Nanobody design against a cupin domain-containing protein

Target, a cupin domain-containing protein from the Terrabacteria group: MFPVGNPNVAYEKYFTGRTFLAPLTSGQSMGVANVTFIDGAHTFWHIHHGTCQILVAESGSGYVQIWGQEPVELIPGVVFTVPEGVKHWHGAAPGKMMQHLSIMQSNSEVSTEWLEPVDAKFFESLRK

Starting nanobody: EVQLVESGGGLVQAGGSLRLSCVASGISLSNRIMAWYRQPPGNERDWVATIDGDDTSYADSVKGRFTVSRDNAKNTLYLQMNSLEPEDTATYYCWDPDAMIWGQGTLVTVSS

Computed backbone of the complex, before any changes:
């Protein structure tokens, strides 16, 4: 099991709901962090520049969605790669918790562009 | 090449103060979210403080005692640590969450 870490204060104003972040690496090439989403918490729409983002679903139930495509369910064992420069969001399904690893390059060319919140009616429609 | 270099750590008696510095090169800190983490001996890294523009946030264990700030002219992030306690003993790191870049750390030891 990976640690839950601390409340995700660095990005909390770009997330809906409560999340926790545990940075797992201190290397110079790749960054790995465990992210825990509580009770339907999820990111706003965003873009990672200079890196792809690999999501490794560890526990719970959630989604990742590339802009313009249908959401893809994140359940334990699913690995999903968001290509560099692609608008997306991810997080727990409504009423669920979810944990995933986030794997990205770690260098000066990497930045995150935070966009709008996920539409609340659309998000709630993902409830099963 | 982006580098974050911490300094200012050392040995201090309980109740004392230290100011840590994190000098950045290769990027400007003025537009970035920056954070301080600390790693107590034999433990994982714990979040300490975050600065995002003028907004600052602190872990409950340091609130009221620690202050994060930055000096854009010197491209430097600061952590002013007051009323230090033995449990504040740790290696302190600055972190750029967007670039996922850590500094090398500066050791703070608080003796009772």
């Amino acid at each position: 099991m990976f640690p839950v870490g601390n409340p995700n204060v660095a990005y909390e104003k770009y997330f809906t709901g409560r999340t926790f972040l545990a940075p797992l690496t201190s290397g110079q090439s790749m960054g790995v962090a465990n992210v825990t989403f509580i009770d339907g918490a999820h990111t706003f729409w965003h873009i990672h520049h200079g890196t792809c983002q690999i999501l490794v679903a560890e526990s719970g139930s959630g989604y990742v969605q590339i802009w313009g495509q249908e959401p893809v369910e994140l359940i334990p064992g699913v690995v999903f790669t968001v290509p560099e420069g692609v608008k997306h969001w991810h997080g727990a399904a409504p009423g669920k918790m979810m944990q995933h690893l986030s794997i990205m390059q770690s260098n000066s060319e990497v930045s995150t562009e935070w966009l709008e919140p996920v539409d609340a009616k659309f998000f709630e429609s993902l409830r099963k | 090449e982006v580098q974050l270099v911490e300094s200012g750590g050392g040995l201090v008696q309980a109740g004392g103060s230290l100011r840590l510095s994190c000098v950045a090169s290769g990027i400007s800190l003025s537009n970035r979210i920056m954070a301080w983490y600390r790693q107590p001996p034999g433990n994982e890294r714990d979040w300490v403080a975050t600065i995002d523009g003028d907004d600052t946030s602190y872990a409950d264990s340091v609130k009221g005692r620690f202050t994060v700030s930055r000096d854009n002219a010197k491209n430097t992030l600061y952590l002013q640590m007051n009323s230090l306690e033995p449990e504040d003993t740790a290696t302190y790191y600055c972190w750029d969450p967007d670039a996922m870049i850590w500094g090398q750390g500066t050791l703070v030891t608080v003796s009772s």

The site has a helical patch at target Val9 to Tyr11, a strand surface around Pro23, and a stretch from Met104 to Ser108. The binder's CDR1 and CDR2 face the helix, framework aromatics meet Pro23, and CDR3 reaches all three regions. Numbering is sequential along each chain and follows no antibody scheme.

All structures and binding effects here are computed, not measured. Each mutant is made from and compared with the template, meaning the best design so far.

1. Problem: What does D98M in CDR3 do? Solution: The mutant is predicted to bind far worse. Binder Asp98 hydrogen-bonds to target Tyr11 through both side chain and backbone. Methionine cannot replace the carboxylate's polar bonding, a plausible cause, though the mutant has no reliable modelled placement to inspect. The template stays.

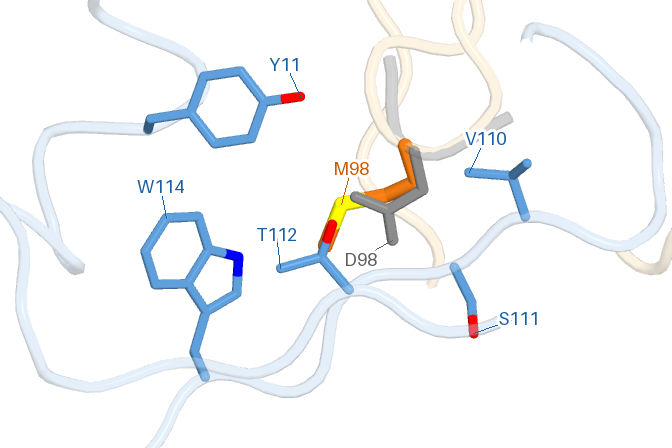
D98M near target Tyr11 and Thr112, with the old side chain gray, the new one orange and target residues blue. Throughout, dashed lines are the polar contacts of just the one model drawn; the text follows the consensus of the predictions, so the two can differ.

2. Problem: How does T50Y in CDR2 fare? Solution: Predicted binding is about the same, so the edit is dropped. Tyrosine rests against target Ala10, as threonine does. Among other changes, binder Arg32 gains a hydrogen bond to the target's Val110 backbone, while binder Pro97 loses its backbone bond to Tyr11. Gains and losses may cancel.

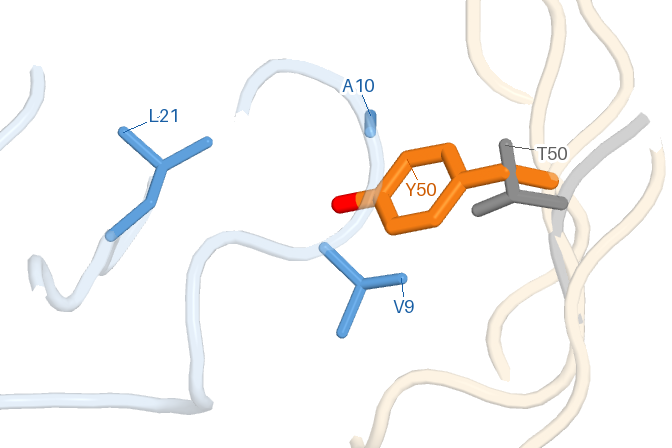
T50Y with target Val9, Ala10 and Leu21.

3. Problem: What follows from D52L in CDR2? Solution: The predicted effect is neutral, and the template stays. Binder Asp52 forms a salt bridge with target Lys13, whereas leucine lies against target Tyr14 and the binder shifts. New nonpolar contact may offset the lost charge pair.

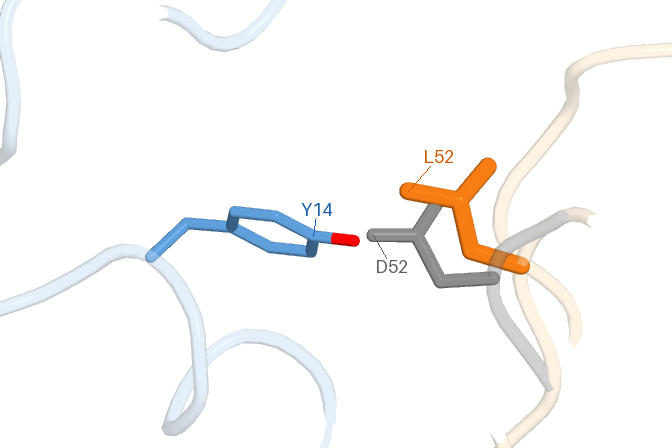
D52L beside target Tyr14, with the old binder overlaid on the new pose.

4. Problem: What does N31D in CDR1 do? Solution: The mutant is predicted to bind about as well as the template and is not kept. Neither asparagine nor aspartate touches the target steadily, so the added charge appears to have no partner.

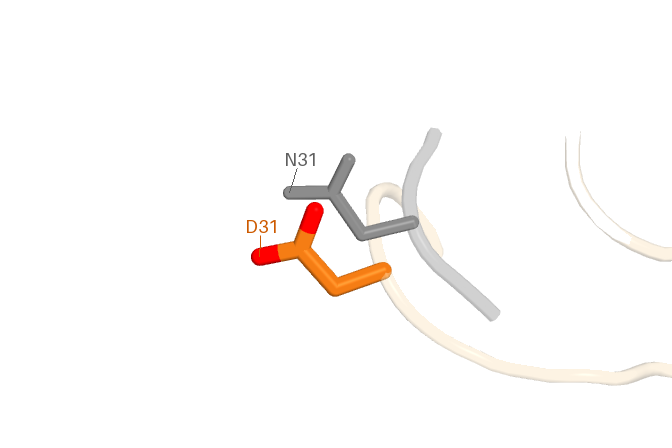
N31D, with no target residue close enough to draw.

5. Problem: How does L29F in CDR1 fare? Solution: Predicted binding hardly changes. Neither side chain makes lasting contact with the target. Elsewhere, binder Ile27 now meets target Ser108 and binder Met100 meets Val32, without evident benefit. Leu29 stays.

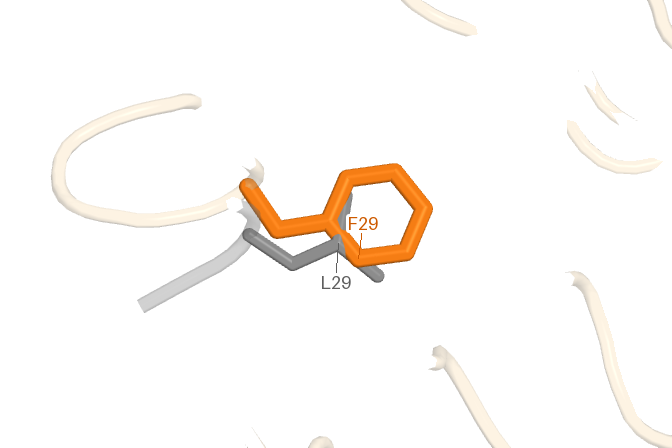
L29F, with no target residue within drawing range.

6. Problem: What is the effect of D98S? Solution: The predicted effect is negative, so Asp98 stays. No dependable binding arrangement emerges. Serine can hydrogen-bond, but it is shorter and uncharged, suggesting that polarity alone cannot reproduce aspartate's interaction with target Tyr11.

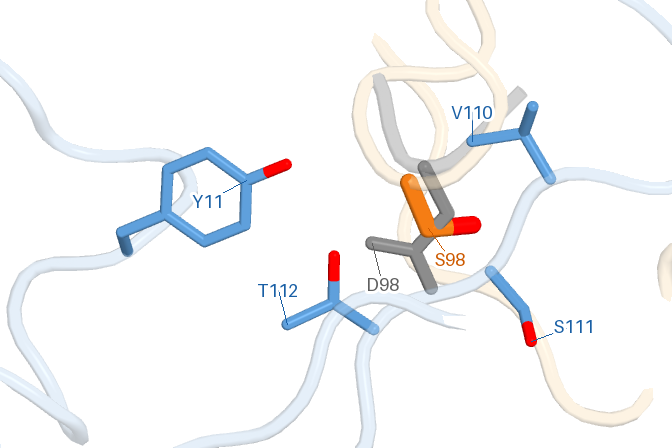
D98S with target Tyr11 and Val110 to Thr112.

7. Problem: What happens with M100Q in CDR3? Solution: Predicted binding stays level, and the template is unchanged. Methionine nestles against target Gly31, Met104 and Ser106. Glutamine keeps only the Gly31 packing, along with the binder's backbone hydrogen bond to Ser106. New bonds from binder Arg32 to the target's Val110 backbone and from binder Asp52 to target Tyr14 may compensate.

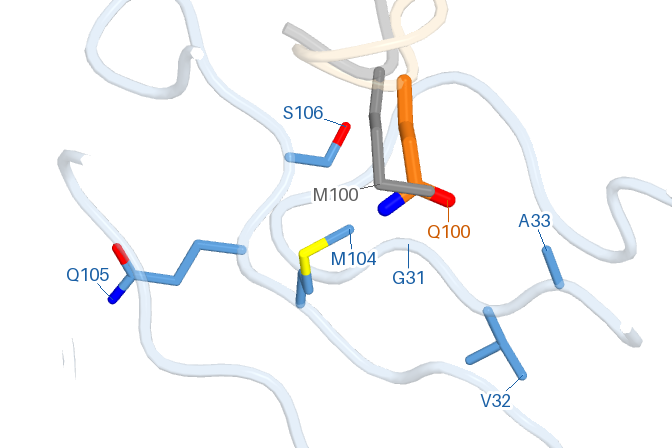
M100Q with target Gly31, Met104 and Ser106.

8. Problem: How does D98H fare? Solution: The mutant is predicted to bind worse and is set aside. Its position on the target is uncertain. Histidine offers hydrogen-bonding groups, but its bulkier ring, lacking negative charge, is probably a poor substitute for the carboxylate beside target Tyr11.

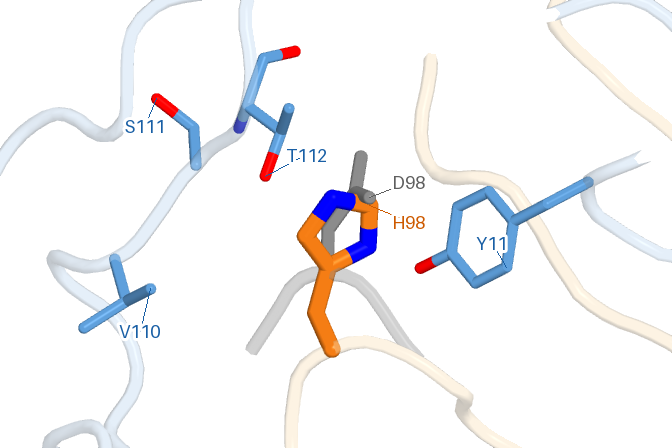
D98H with target Tyr11 and Val110 to Thr112.

9. Problem: What does D55E in CDR2 do? Solution: The predicted effect is neutral. Aspartate only grazes target Lys13, while the longer glutamate forms a salt bridge with it. Charge pairs may gain little where water competes for them. Asp55 stays.

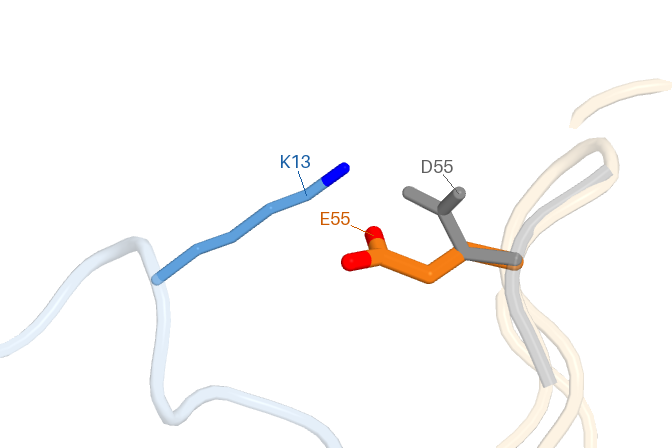
D55E beside target Lys13.

10. Problem: What follows from S57L in CDR2? Solution: Predicted binding is essentially unchanged, so the edit is dropped. Serine brushes target Val9, and leucine makes only glancing contact with Val9 and Glu12. Added hydrophobic bulk yields no firm packing here, and contacts elsewhere are both gained and lost.

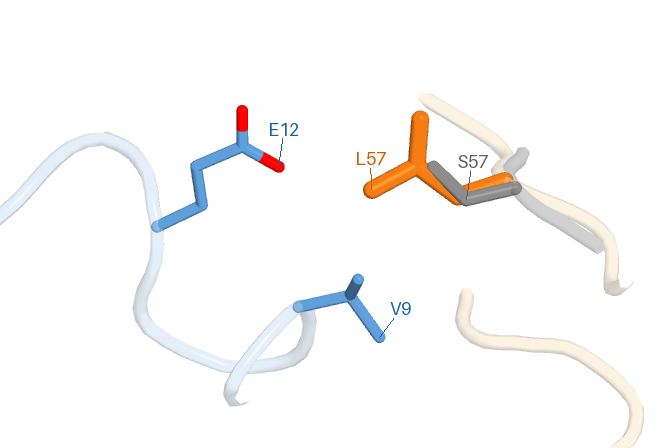
S57L with target Val9 and Glu12.

11. Problem: What happens with I33Y in CDR1? Solution: The predicted effect is strongly negative, and Ile33 stays. Isoleucine fits against target Ala10 and Tyr11. The larger tyrosine may crowd this helix, but the mutant cannot be placed reliably enough to show a clash.

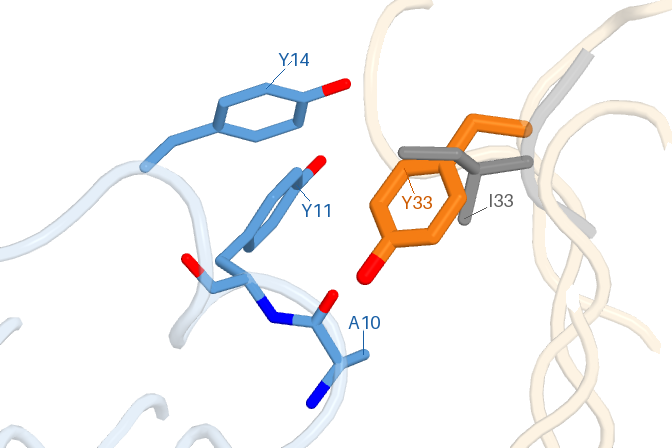
I33Y with target Ala10, Tyr11 and Tyr14.

12. Problem: What does D98Y do? Solution: The mutant is predicted to bind worse, and the template stays. The bonds to target Tyr11 give way to an unsettled binding arrangement. With methionine, serine, histidine and tyrosine all falling short, this position seems to favor aspartate's compact shape, its charge, or both.

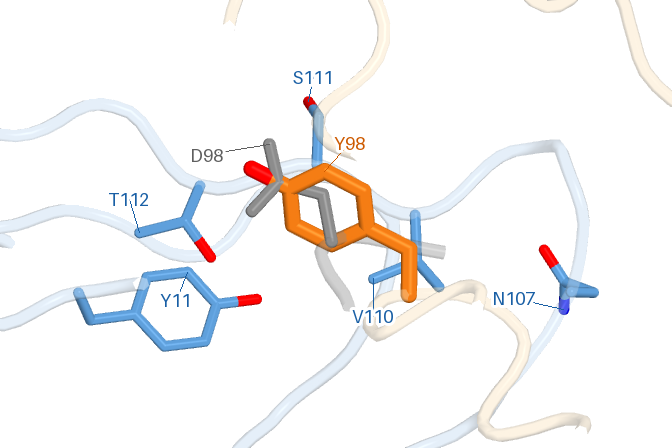
D98Y with target Tyr11, Asn107 and Thr112.

13. Problem: How does M100I fare? Solution: Little changes in predicted binding, so Met100 stays. Isoleucine retains contact with target Gly31 and Met104 but loses the packing and hydrogen bond at Ser106. As with glutamine, binder Arg32 and Asp52 gain hydrogen bonds that may make up the difference.

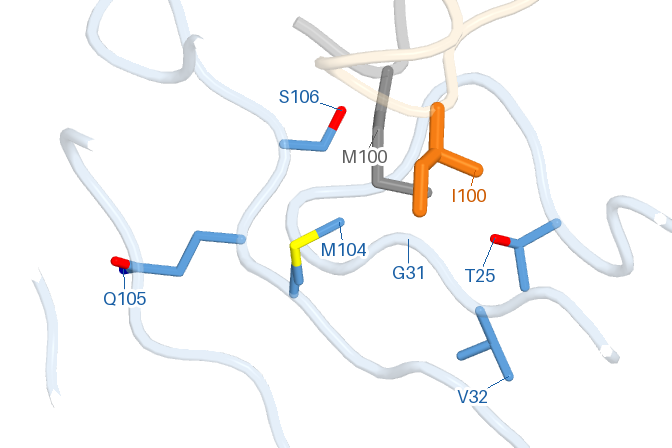
M100I with target Gly31, Met104 and Ser106.

14. Problem: What is the effect of S57Y? Solution: The mutant is predicted to bind far better and becomes the template. Where serine only skims target Val9, tyrosine sits against both Val9 and Ala10. Its broad ring plausibly covers these small nonpolar side chains in a way leucine does not. Binder Asp52 also gains a hydrogen bond to target Tyr14. The improvement comes despite binder Ile33 leaving Ala10, and binder Pro97 and Asp98 losing their backbone bonds to Tyr11.

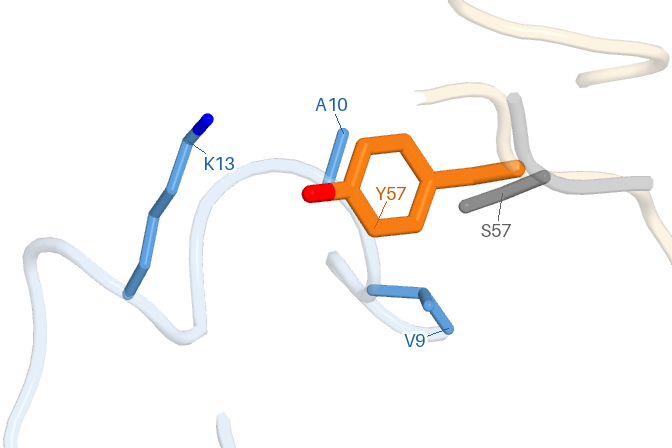
S57Y with target Val9, Ala10 and Lys13.

15. Problem: What does I101D in CDR3 do? Solution: The predicted effect is positive, and the edit joins S57Y in the template. Isoleucine leans on target Asn107, whereas aspartate merely brushes Ser106, so its own contacts do not explain the gain. Nearby, binder Asp98 now presses against target Thr112 and hydrogen-bonds to its backbone. Binder Ala99 loses its backbone bond with Asn107, and binder Met100 its packing against Ser106. The benefit may come from the loop resettling.

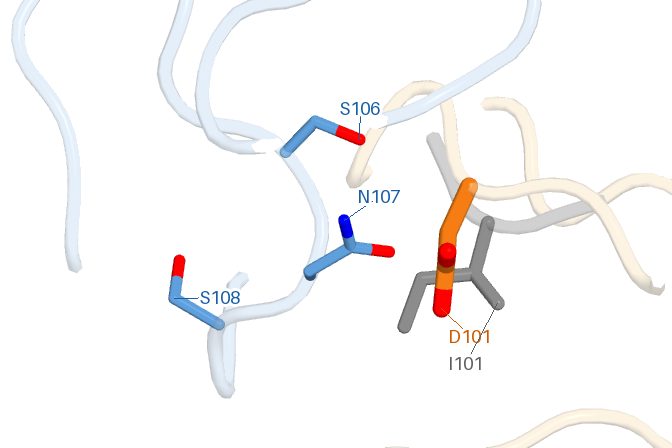
I101D with target Ser106, Asn107 and Ser108.

16. Problem: What happens with M100N? Solution: The mutant is predicted to bind far worse and is dropped. In this template, methionine contacts target Gly31, Val32, Ala33 and Ser102. Of these, asparagine keeps only Gly31, though it hydrogen-bonds to Thr25 and Ser106. Binder Pro97 also loses contact with target Tyr11. Polar bonds apparently fail to repay the lost packing. Since glutamine is tolerated in the earlier template, asparagine's shorter reach or the altered loop may matter more than polarity alone.

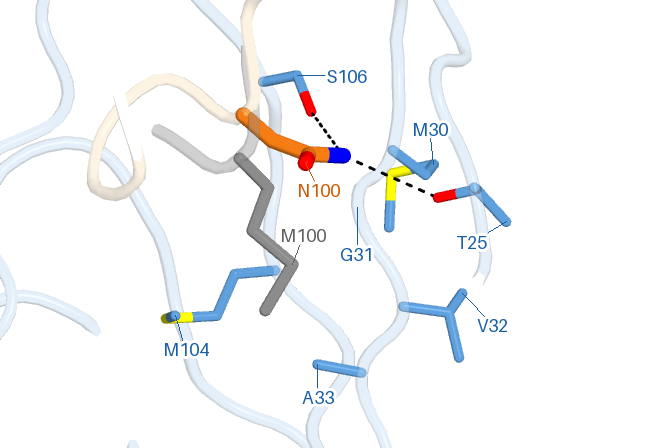
M100N with target Thr25, Gly31 to Ala33 and Ser106.

The best design is S57Y+I101D, which has a confidently modelled interface and is predicted to bind far better than the starting nanobody.

Final sequence: EVQLVESGGGLVQAGGSLRLSCVASGISLSNRIMAWYRQPPGNERDWVATIDGDDTYYADSVKGRFTVSRDNAKNTLYLQMNSLEPEDTATYYCWDPDAMDWGQGTLVTVSS

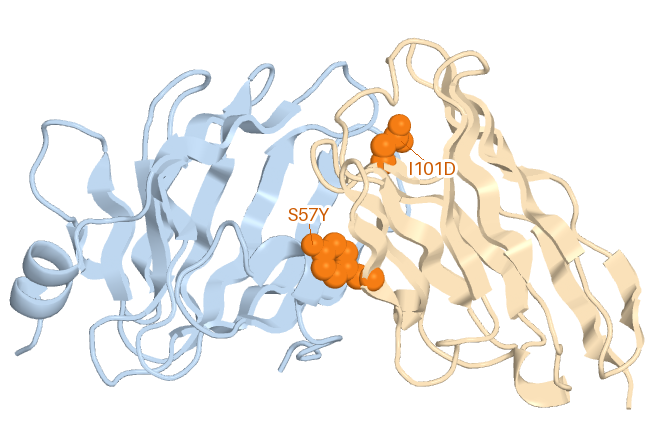
The final complex, with the target pale blue, the binder pale orange and the S57Y+I101D side chains as orange spheres.

At the target's helix, the predictions favor tyrosine at binder position 57 to cover Val9 and Ala10, with binder Ile33 and Pro97 against Tyr11. In CDR3 they favor Asp98, which in the final design hydrogen-bonds to target Thr112, aspartate over isoleucine at 101, and a side chain at 100 that packs well, as methionine does along target Gly31 to Ala33. Binder Tyr37, Trp95 and Trp102 surround target Pro23, and binder Trp47 meets Asn6 and Val9, though no mutant tests these aromatics.

The predictions argue against replacing Asp98, enlarging Ile33 to tyrosine, or shortening Met100 to asparagine. They show little return from editing the noncontacting binder positions 29 and 31, or from adding a salt bridge to target Lys13.